Engineer: What surface does the binder cover on this CinA domain protein from Alistipes putredinis?

Analyst: It covers an exposed strand edge and the helices and loops on either side. One binder strand pairs with that edge, while the rest of its sheet and a helix rest against the flanks. Structures and outcomes here are all computed, and every statement about binding rests on a prediction for the interface, with nothing measured.

Engineer: The target sequence is: MVAYSNESKSNLLGVDPETIACRGAVSEEVARQMAEGARRTAGADYAVATTGIAGPAGGTEQKPVGTVWMAVAGPHRTVTLLKQCGTDRGQIIDRASAFALALLRDEIERDAAGE

The starting binder, our first incumbent, is: NDEEFEEEDVAVALKKENGKLKLTIIKFKPDDKPIIIKLTLMPDGKLKLPGAGFYIFEGNKLVKVDKDDDSEDIKELYNWGQLIIKEIKELEKQ

Modelled complex:
Amino acid sequence: MVAYSNESKSNLLGVDPETIACRGAVSEEVARQMAEGARRTAGADYAVATTGIAGPAGGTEQKPVGTVWMAVAGPHRTVTLLKQCGTDRGQIIDRASAFALALLRDEIERDAAGE
Amino acid sequence: NDEEFEEEDVAVALKKENGKLKLTIIKFKPDDKPIIIKLTLMPDGKLKLPGAGFYIFEGNKLVKVDKDDDSEDIKELYNWGQLIIKEIKELEKQ
Repeated sequence: MVAYSNESKSNLLGVDPETIACRGAVSEEVARQMAEGARRTAGADYAVATTGIAGPAGGTEQKPVGTVWMAVAGPHRTVTLLKQCGTDRGQIIDRASAFALALLRDEIERDAAGE
Repeated sequence: NDEEFEEEDVAVALKKENGKLKLTIIKFKPDDKPIIIKLTLMPDGKLKLPGAGFYIFEGNKLVKVDKDDDSEDIKELYNWGQLIIKEIKELEKQ
């Protein structure tokens, strides 16, 4: 059991330990709670969070290496996104950040357009 | 435990305040305290990282404050900050 990472998500960002226990850290609801927690804790306008398996080890059949959940929390809503980011650690990290930033950009543009 | 399933866990919060873009970037580590970096994009275009709980970027220097953490994690967080600032600047032109 990975105690430091999961405990820190709860302590710093208010992620519900039951959600981690039931869904695992790499899950939609944990990503949502991480983003909402980060936005709340920092007093921010937007927050983005990723939780994923960059490898080279650590995947399971249900969540293989490359599985990344991400979320963007903004002033009106939180959106989530699941992506398979490849199998190479460097590629996974690059793709996950690109997808997360695209999601963030889309939400900021959407809010600006709906003013 | 040597095998980690959630190795790429990052949270980033951004706030625009008084013409400055402030970022808080958190990298969660499986067997250690998280790395926290705070960045401020100043009006003159410089990036300021006043201090983090585990890693501090003061002026133009990156200073480790506690453990000898993996410097690649810090580079990753810095790159996240640079990419986010770039995207926000592009959106502000719209």

Each design makes substitutions in the incumbent, the best binder so far, and is compared with it. Take F5Q + D9L + L91Y. Binder F5 rests on target G58, D9 salt-bridges target K9 and hydrogen-bonds to T51 and G52, and L91 lies against target R105, I108 and E109.

Analyst: The modelled interface deteriorates. Q5 makes only glancing contact, and Y91 shifts toward target D45 and Y46. L9 packs on target M34, T50 and T51 but cannot replace aspartate's polar bonds, a plausible cost.

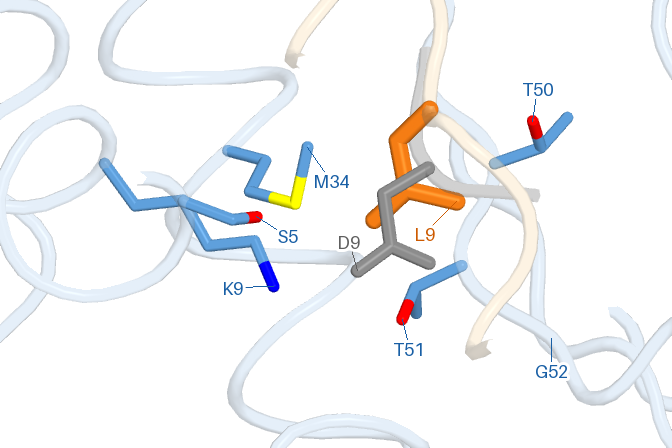
D9L near target K9, M34 and T51, with the old side chain gray, the new one orange and target residues blue. In every panel, a dashed line is a polar contact in that particular model; a bond that most other predictions lack is treated as absent in the text.

Engineer: What about A11N + A13S + K16Q, along the pairing strand? Binder A11 grazes target A38 and A49, A13 packs on A38, and K16's backbone bonds to target D45.

Analyst: That is predicted to be harmful. N11 bonds to target M34's backbone, S13 contacts A47, and Q16 keeps the backbone bond. Polar groups may sit poorly in this largely nonpolar patch.

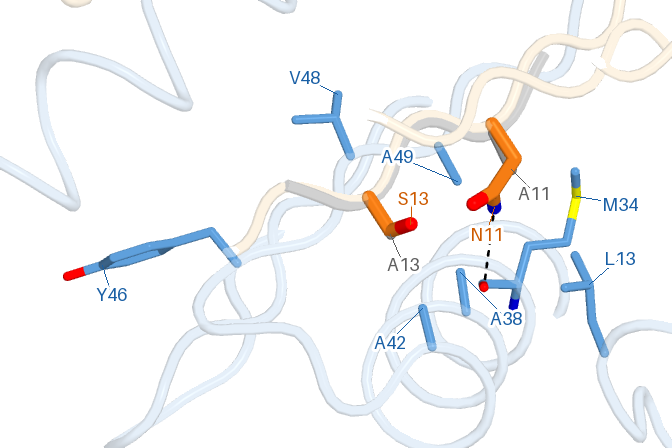
A11N and A13S near target M34, A38 and A49.

Engineer: And A13P + D31N + I84Y? Binder A13 meets target A38, loop residue D31 brushes target Y4, and helix residue I84 meets target L101.

Analyst: The set is computed to be unfavorable. P13 reaches target A38 and A42, and the other two keep their partners, but binder V12 loses its packing on target V48. Proline may distort the pairing strand.

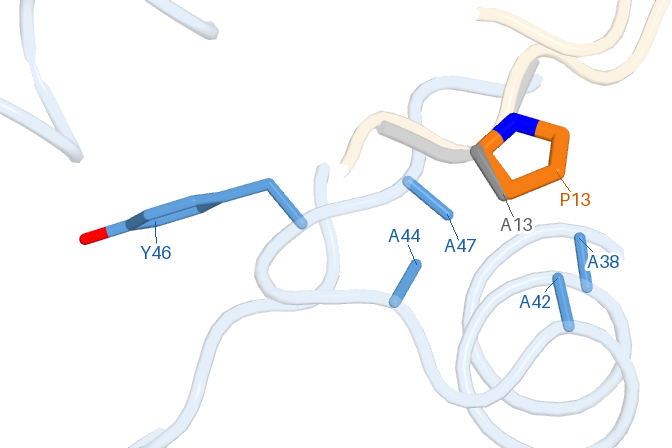
A13P near target A38 and A42.

Engineer: How does E7V + A13L + D31E fare? Binder E7 salt-bridges target R89, while A13 and D31 sit by target A38 and Y4.

Analyst: It is predicted to be very harmful. The model cannot place the binder reliably, so there are no contacts to read. Crowding by leucine and loss of the salt bridge are both candidates.

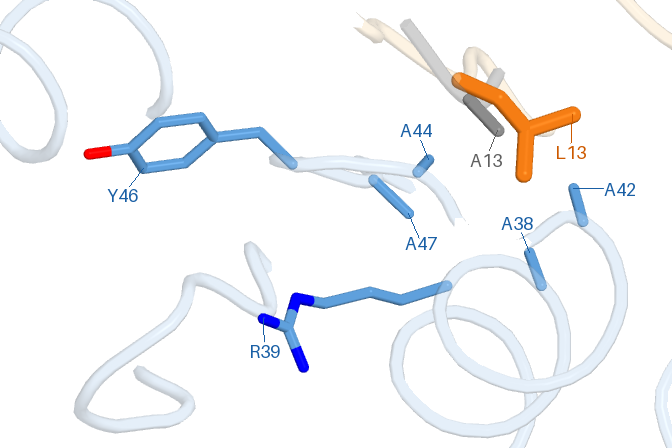
A13L near target A38, A42 and Y46.

Engineer: Consider E7F + D9F + K29T. Binder E7 and D9 pair with target R89 and K9, and K29 skims target Y4 and S5.

Analyst: The modelled interface deteriorates sharply. F7 finds target I53, F9 lies against target K9, M34 and T51, and T29 stays marginal. Both salt bridges vanish and binder F28 leaves target M34, suggesting that the ring at 9 intrudes on its space.

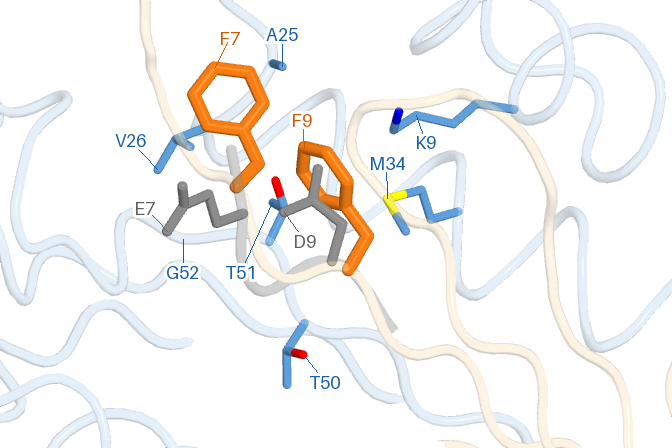
D9F and E7F near target K9, V26 and M34.

Engineer: What follows from F5W + F28D? Binder F5 touches target G58, and F28, on the second strand, contacts target S8, K9, L12, L13 and M34.

Analyst: They are computed to be strongly unfavorable, and no dependable arrangement emerges. Putting a charge where a ring covered leucines and methionine seems the likelier cause, though tryptophan may contribute.

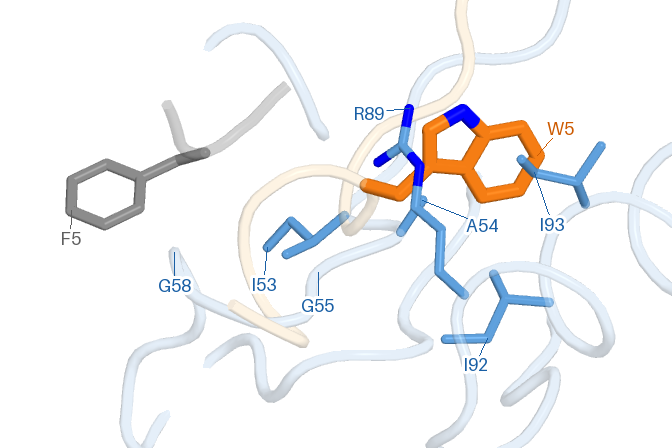
F5W, overlaid on the incumbent's pose, near target G58 and R89.

Engineer: Now K29Y + W80L. Binder K29 is just within reach of target Y4 and S5, and helix residue W80 packs on target S97 and L101.

Analyst: The pair is predicted to be harmless, with no real gain, so the incumbent stays. L80 has no lasting contact, while binder Y29 and P30 form backbone bonds with target S5 and Y4. These may offset the loss, or tryptophan may contribute little here.

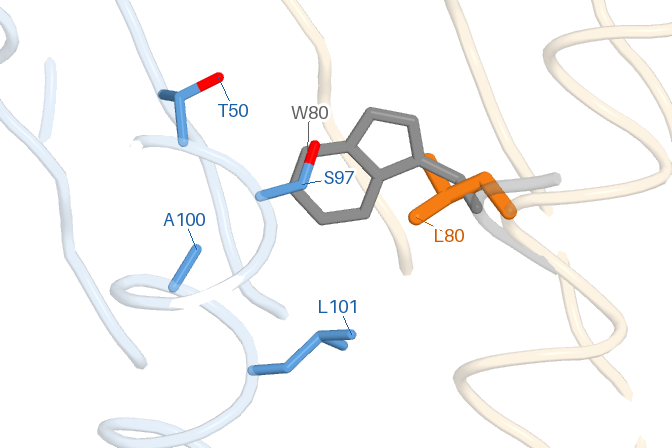
W80L near target S97 and L101.

Engineer: And A13R + I84F, where the binder touches target A38 and L101 respectively?

Analyst: The prediction is very unfavorable, leaving the binder's position uncertain. Long, charged arginine probably fits badly in alanine's small space, but the larger residue at 84 could share the blame.

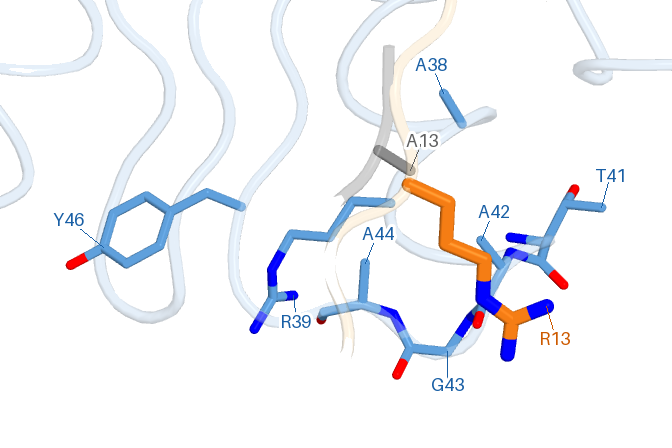
A13R, overlaid on the incumbent's pose, near target A38, R39 and A42.

Engineer: Take D9Y + P30I. Binder D9 bonds to target K9, T51 and G52, and P30 lightly touches target V2, Y4 and S5.

Analyst: Here the modelled interface deteriorates badly. Y9 hydrogen-bonds to target K9 and packs on M34, which binder F28 again loses, while I30 has no stable partner. A single hydrogen bond apparently cannot replace the compact aspartate's network.

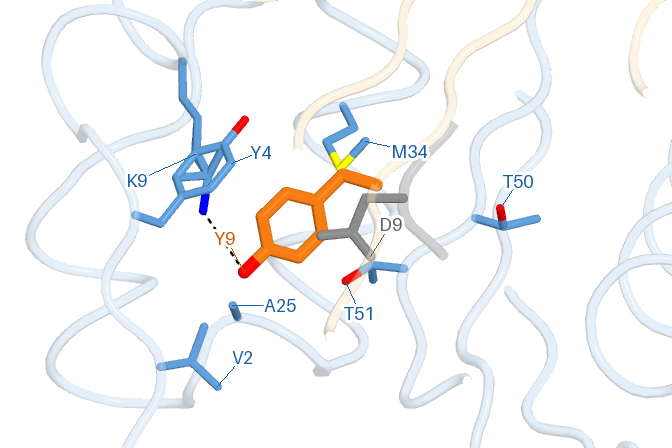
D9Y near target K9, M34 and T51.

Engineer: What about E7Y + V12A? Binder E7 has its salt bridge to target R89, and V12 both packs on target V48 and pairs with its backbone.

Analyst: The modelled interface improves, and this becomes the incumbent. Y7 settles against target V26, G52 and I53, while A12 keeps the backbone pairing. Covering that nonpolar patch may outweigh the salt bridge. Phenylalanine also reached I53 earlier, so that design's trouble may have come from D9F.

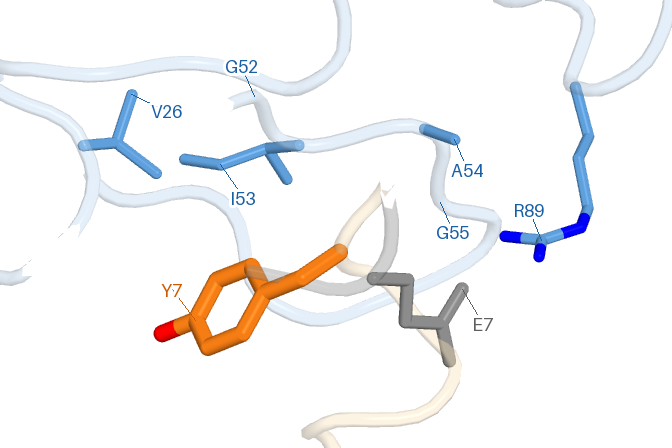
E7Y near target V26, G52 and I53.

Engineer: From there, E8F + P34I. Binder E8 now salt-bridges target R89, and P34, on the third strand, rests on target S8 and L12.

Analyst: This is predicted to be helpful, and both substitutions carry forward. F8 packs on target T50, I93 and A96, with backbone bonds to T50 and G52. I34 keeps proline's partners. The ring plausibly fills space between the target's strand and helix, though isoleucine may also suit a strand better.

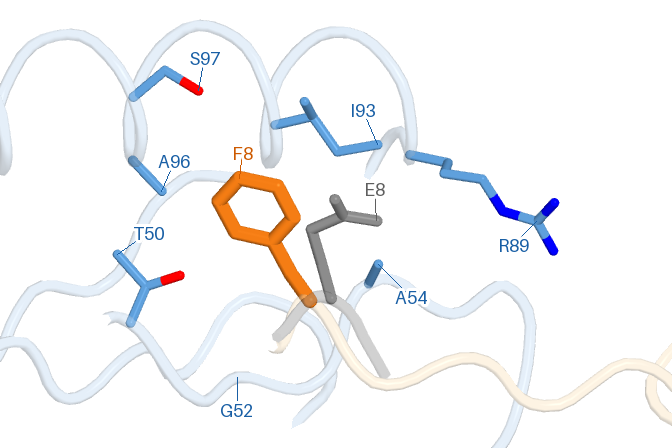
E8F near target T50, I93 and A96.

Engineer: How about V10Q + L91E? Binder V10 pairs with target T50's backbone, and L91 lies on target R105, I108 and E109.

Analyst: They are computed to be unfavorable. Q10 still pairs with T50, but E91 loses R105 and I108 and brings a negative charge beside target E109. Repulsion and lost packing are reasonable explanations.

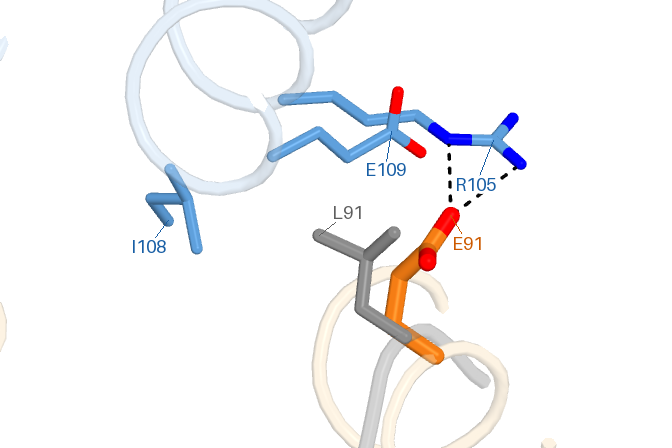
L91E near target R105, I108 and E109.

Engineer: Consider E6P + L14V + D32G. Binder E6 bonds to target A54's backbone and salt-bridges R89, L14 pairs with target D45 and Y46, and D32 sits near the like-charged target E7.

Analyst: The combination is computed to be favorable and becomes the incumbent. P6 nestles against target G55, A57 and G58, V14 keeps the pairing, and G32's backbone bonds to target S8. Binder W80 also gains target T50. A stiffer loop and less repulsion could both help, but the credit cannot be divided.

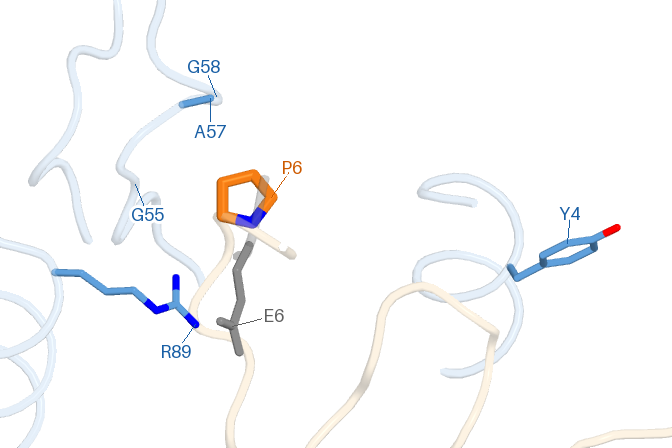
E6P near target G55, A57 and G58.

Engineer: And K29A + D69S? Binder K29 grazes target S5, and loop residue D69 has no consistent partner.

Analyst: The modelled interface is essentially unchanged, so the incumbent stands. A29 still grazes S5 and S69 stays free, as expected for side chains peripheral to the interface.

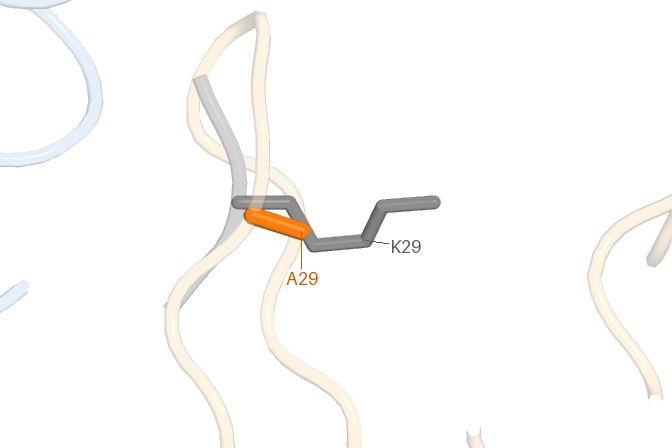
K29A, with no target residue close enough to be drawn.

Engineer: What of A13K + F28Y? Binder A13 now sits loosely among target A38, A42, A44, Y46 and A47, and F28 covers the patch around target L12, L13 and M34.

Analyst: They are predicted to be severely harmful, with no trustworthy placement of the binder. Lysine may crowd its niche, or tyrosine's hydroxyl may be buried without a partner. Either could suffice.

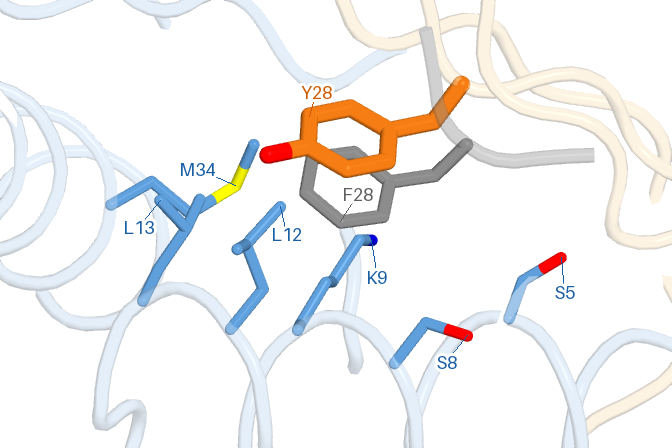
F28Y near target L12, L13 and M34.

Engineer: Now E4N + F5S. Binder E4 brushes target P56, and F5's backbone bonds to target R89.

Analyst: These are computed to be neutral and are not carried forward. N4 has no persistent contact, and S5 keeps the bond to R89. That bond needs no particular side chain, which probably makes the ring dispensable.

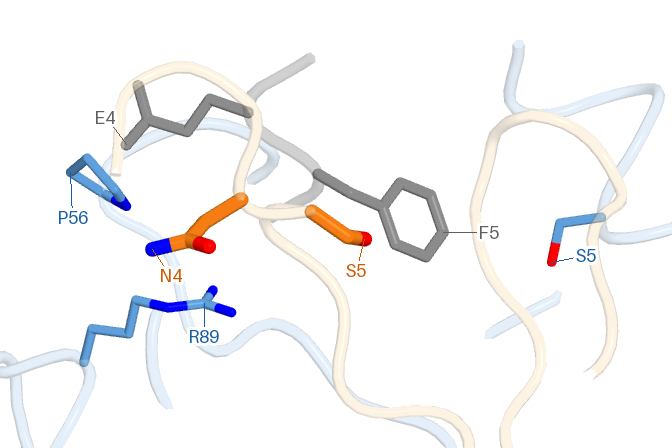
F5S and E4N near target P56 and R89.

Engineer: Take K29A + D31K + L91I. Binder K29 and D31 skim target S5, M1 and Y4 between them, and L91 packs on target R105, I108 and E109.

Analyst: The modelled interface deteriorates. I91 keeps all its partners, while A29 and K31 drift out of contact. Since K29A looked harmless earlier, the charge reversal at 31 is a suspect, but the contacts offer no clear explanation.

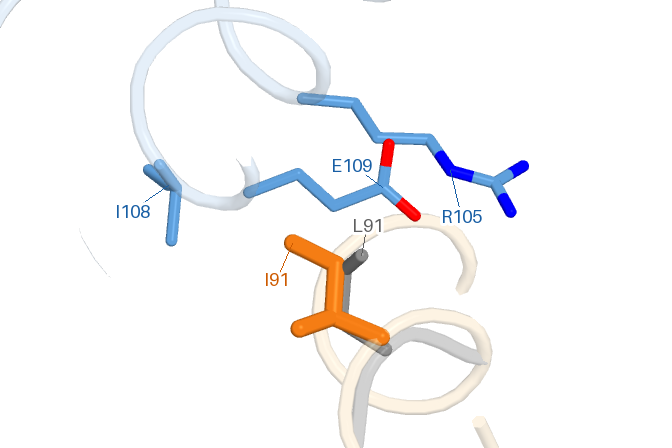
L91I near target R105, I108 and E109.

Engineer: And Y7F + A13I + K15R? Binder Y7 lies on target V2, V26 and I53, A13 sits near target A38 and A42, and K15 bonds to target G43's backbone and packs on A44.

Analyst: That set is predicted to be harmful. F7 shifts toward target R89, I13 presses on A38 and A42, and R15 bonds to A42's backbone. Binder P6 loses its backbone bonds to target A54 and G55. The missing hydroxyl or the extra bulk at 13 may displace the strand.

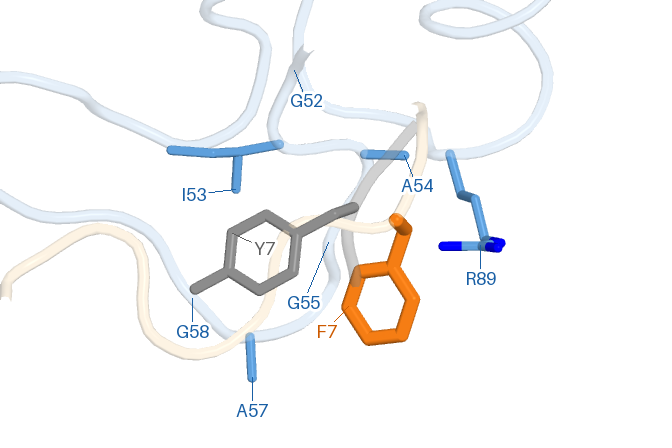
Y7F near target G52, I53 and R89.

Engineer: What about K15R + L91I, with binder K15 on target G43 and A44, and L91 on target R105, I108 and E109?

Analyst: The pair is predicted to be harmless but no better, leaving the incumbent in place. R15 keeps A44 and I91 keeps leucine's contacts. This points toward D31K, and toward Y7F or A13I, as causes of the two preceding setbacks.

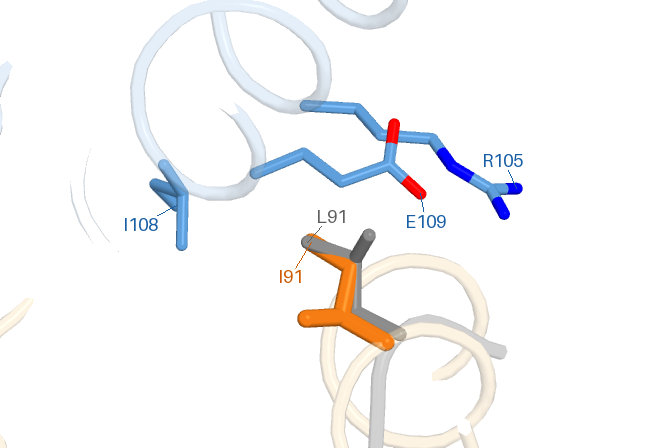
L91I among target R105, I108 and E109.

Engineer: Which design is best overall?

Analyst: The one carrying E6P + E7Y + E8F + V12A + L14V + D32G + P34I. It is predicted to bind far better than the start, and its interface is modelled with confidence.

Its sequence is: NDEEFPYFDVAAAVKKENGKLKLTIIKFKPDGKIIIIKLTLMPDGKLKLPGAGFYIFEGNKLVKVDKDDDSEDIKELYNWGQLIIKEIKELEKQ

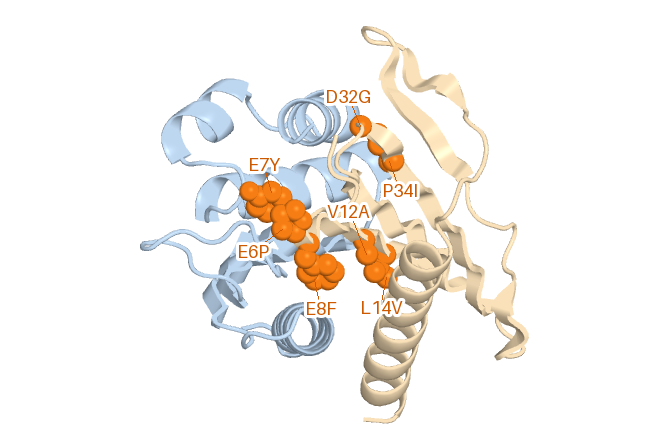
The whole final complex, with the target pale blue, the binder pale orange and side chains that differ from the start as orange spheres.

Engineer: What does this target want from a binder?

Analyst: The predictions favor a strand paired along target D45 to G52, led in by proline at binder position 6. They favor tyrosine at 7 against target V26 and I53, phenylalanine at 8 against target I93 and A96, and aspartate at 9 for target K9 and T51.

On one flank, they favor phenylalanine at binder 28 over target L12, L13 and M34, with glycine at 32 near target S8. On the other, nonpolar helix residues cover target L101 to I108, with leucine or isoleucine at binder 91. Binder positions 4, 5, 29 and 69 look tolerant.

They disfavor replacing alanine at binder 13, large nonpolar residues at 9, polar groups at 28, and negative charge beside target E7 or E109. Because substitutions always came in groups, each preference remains an inference.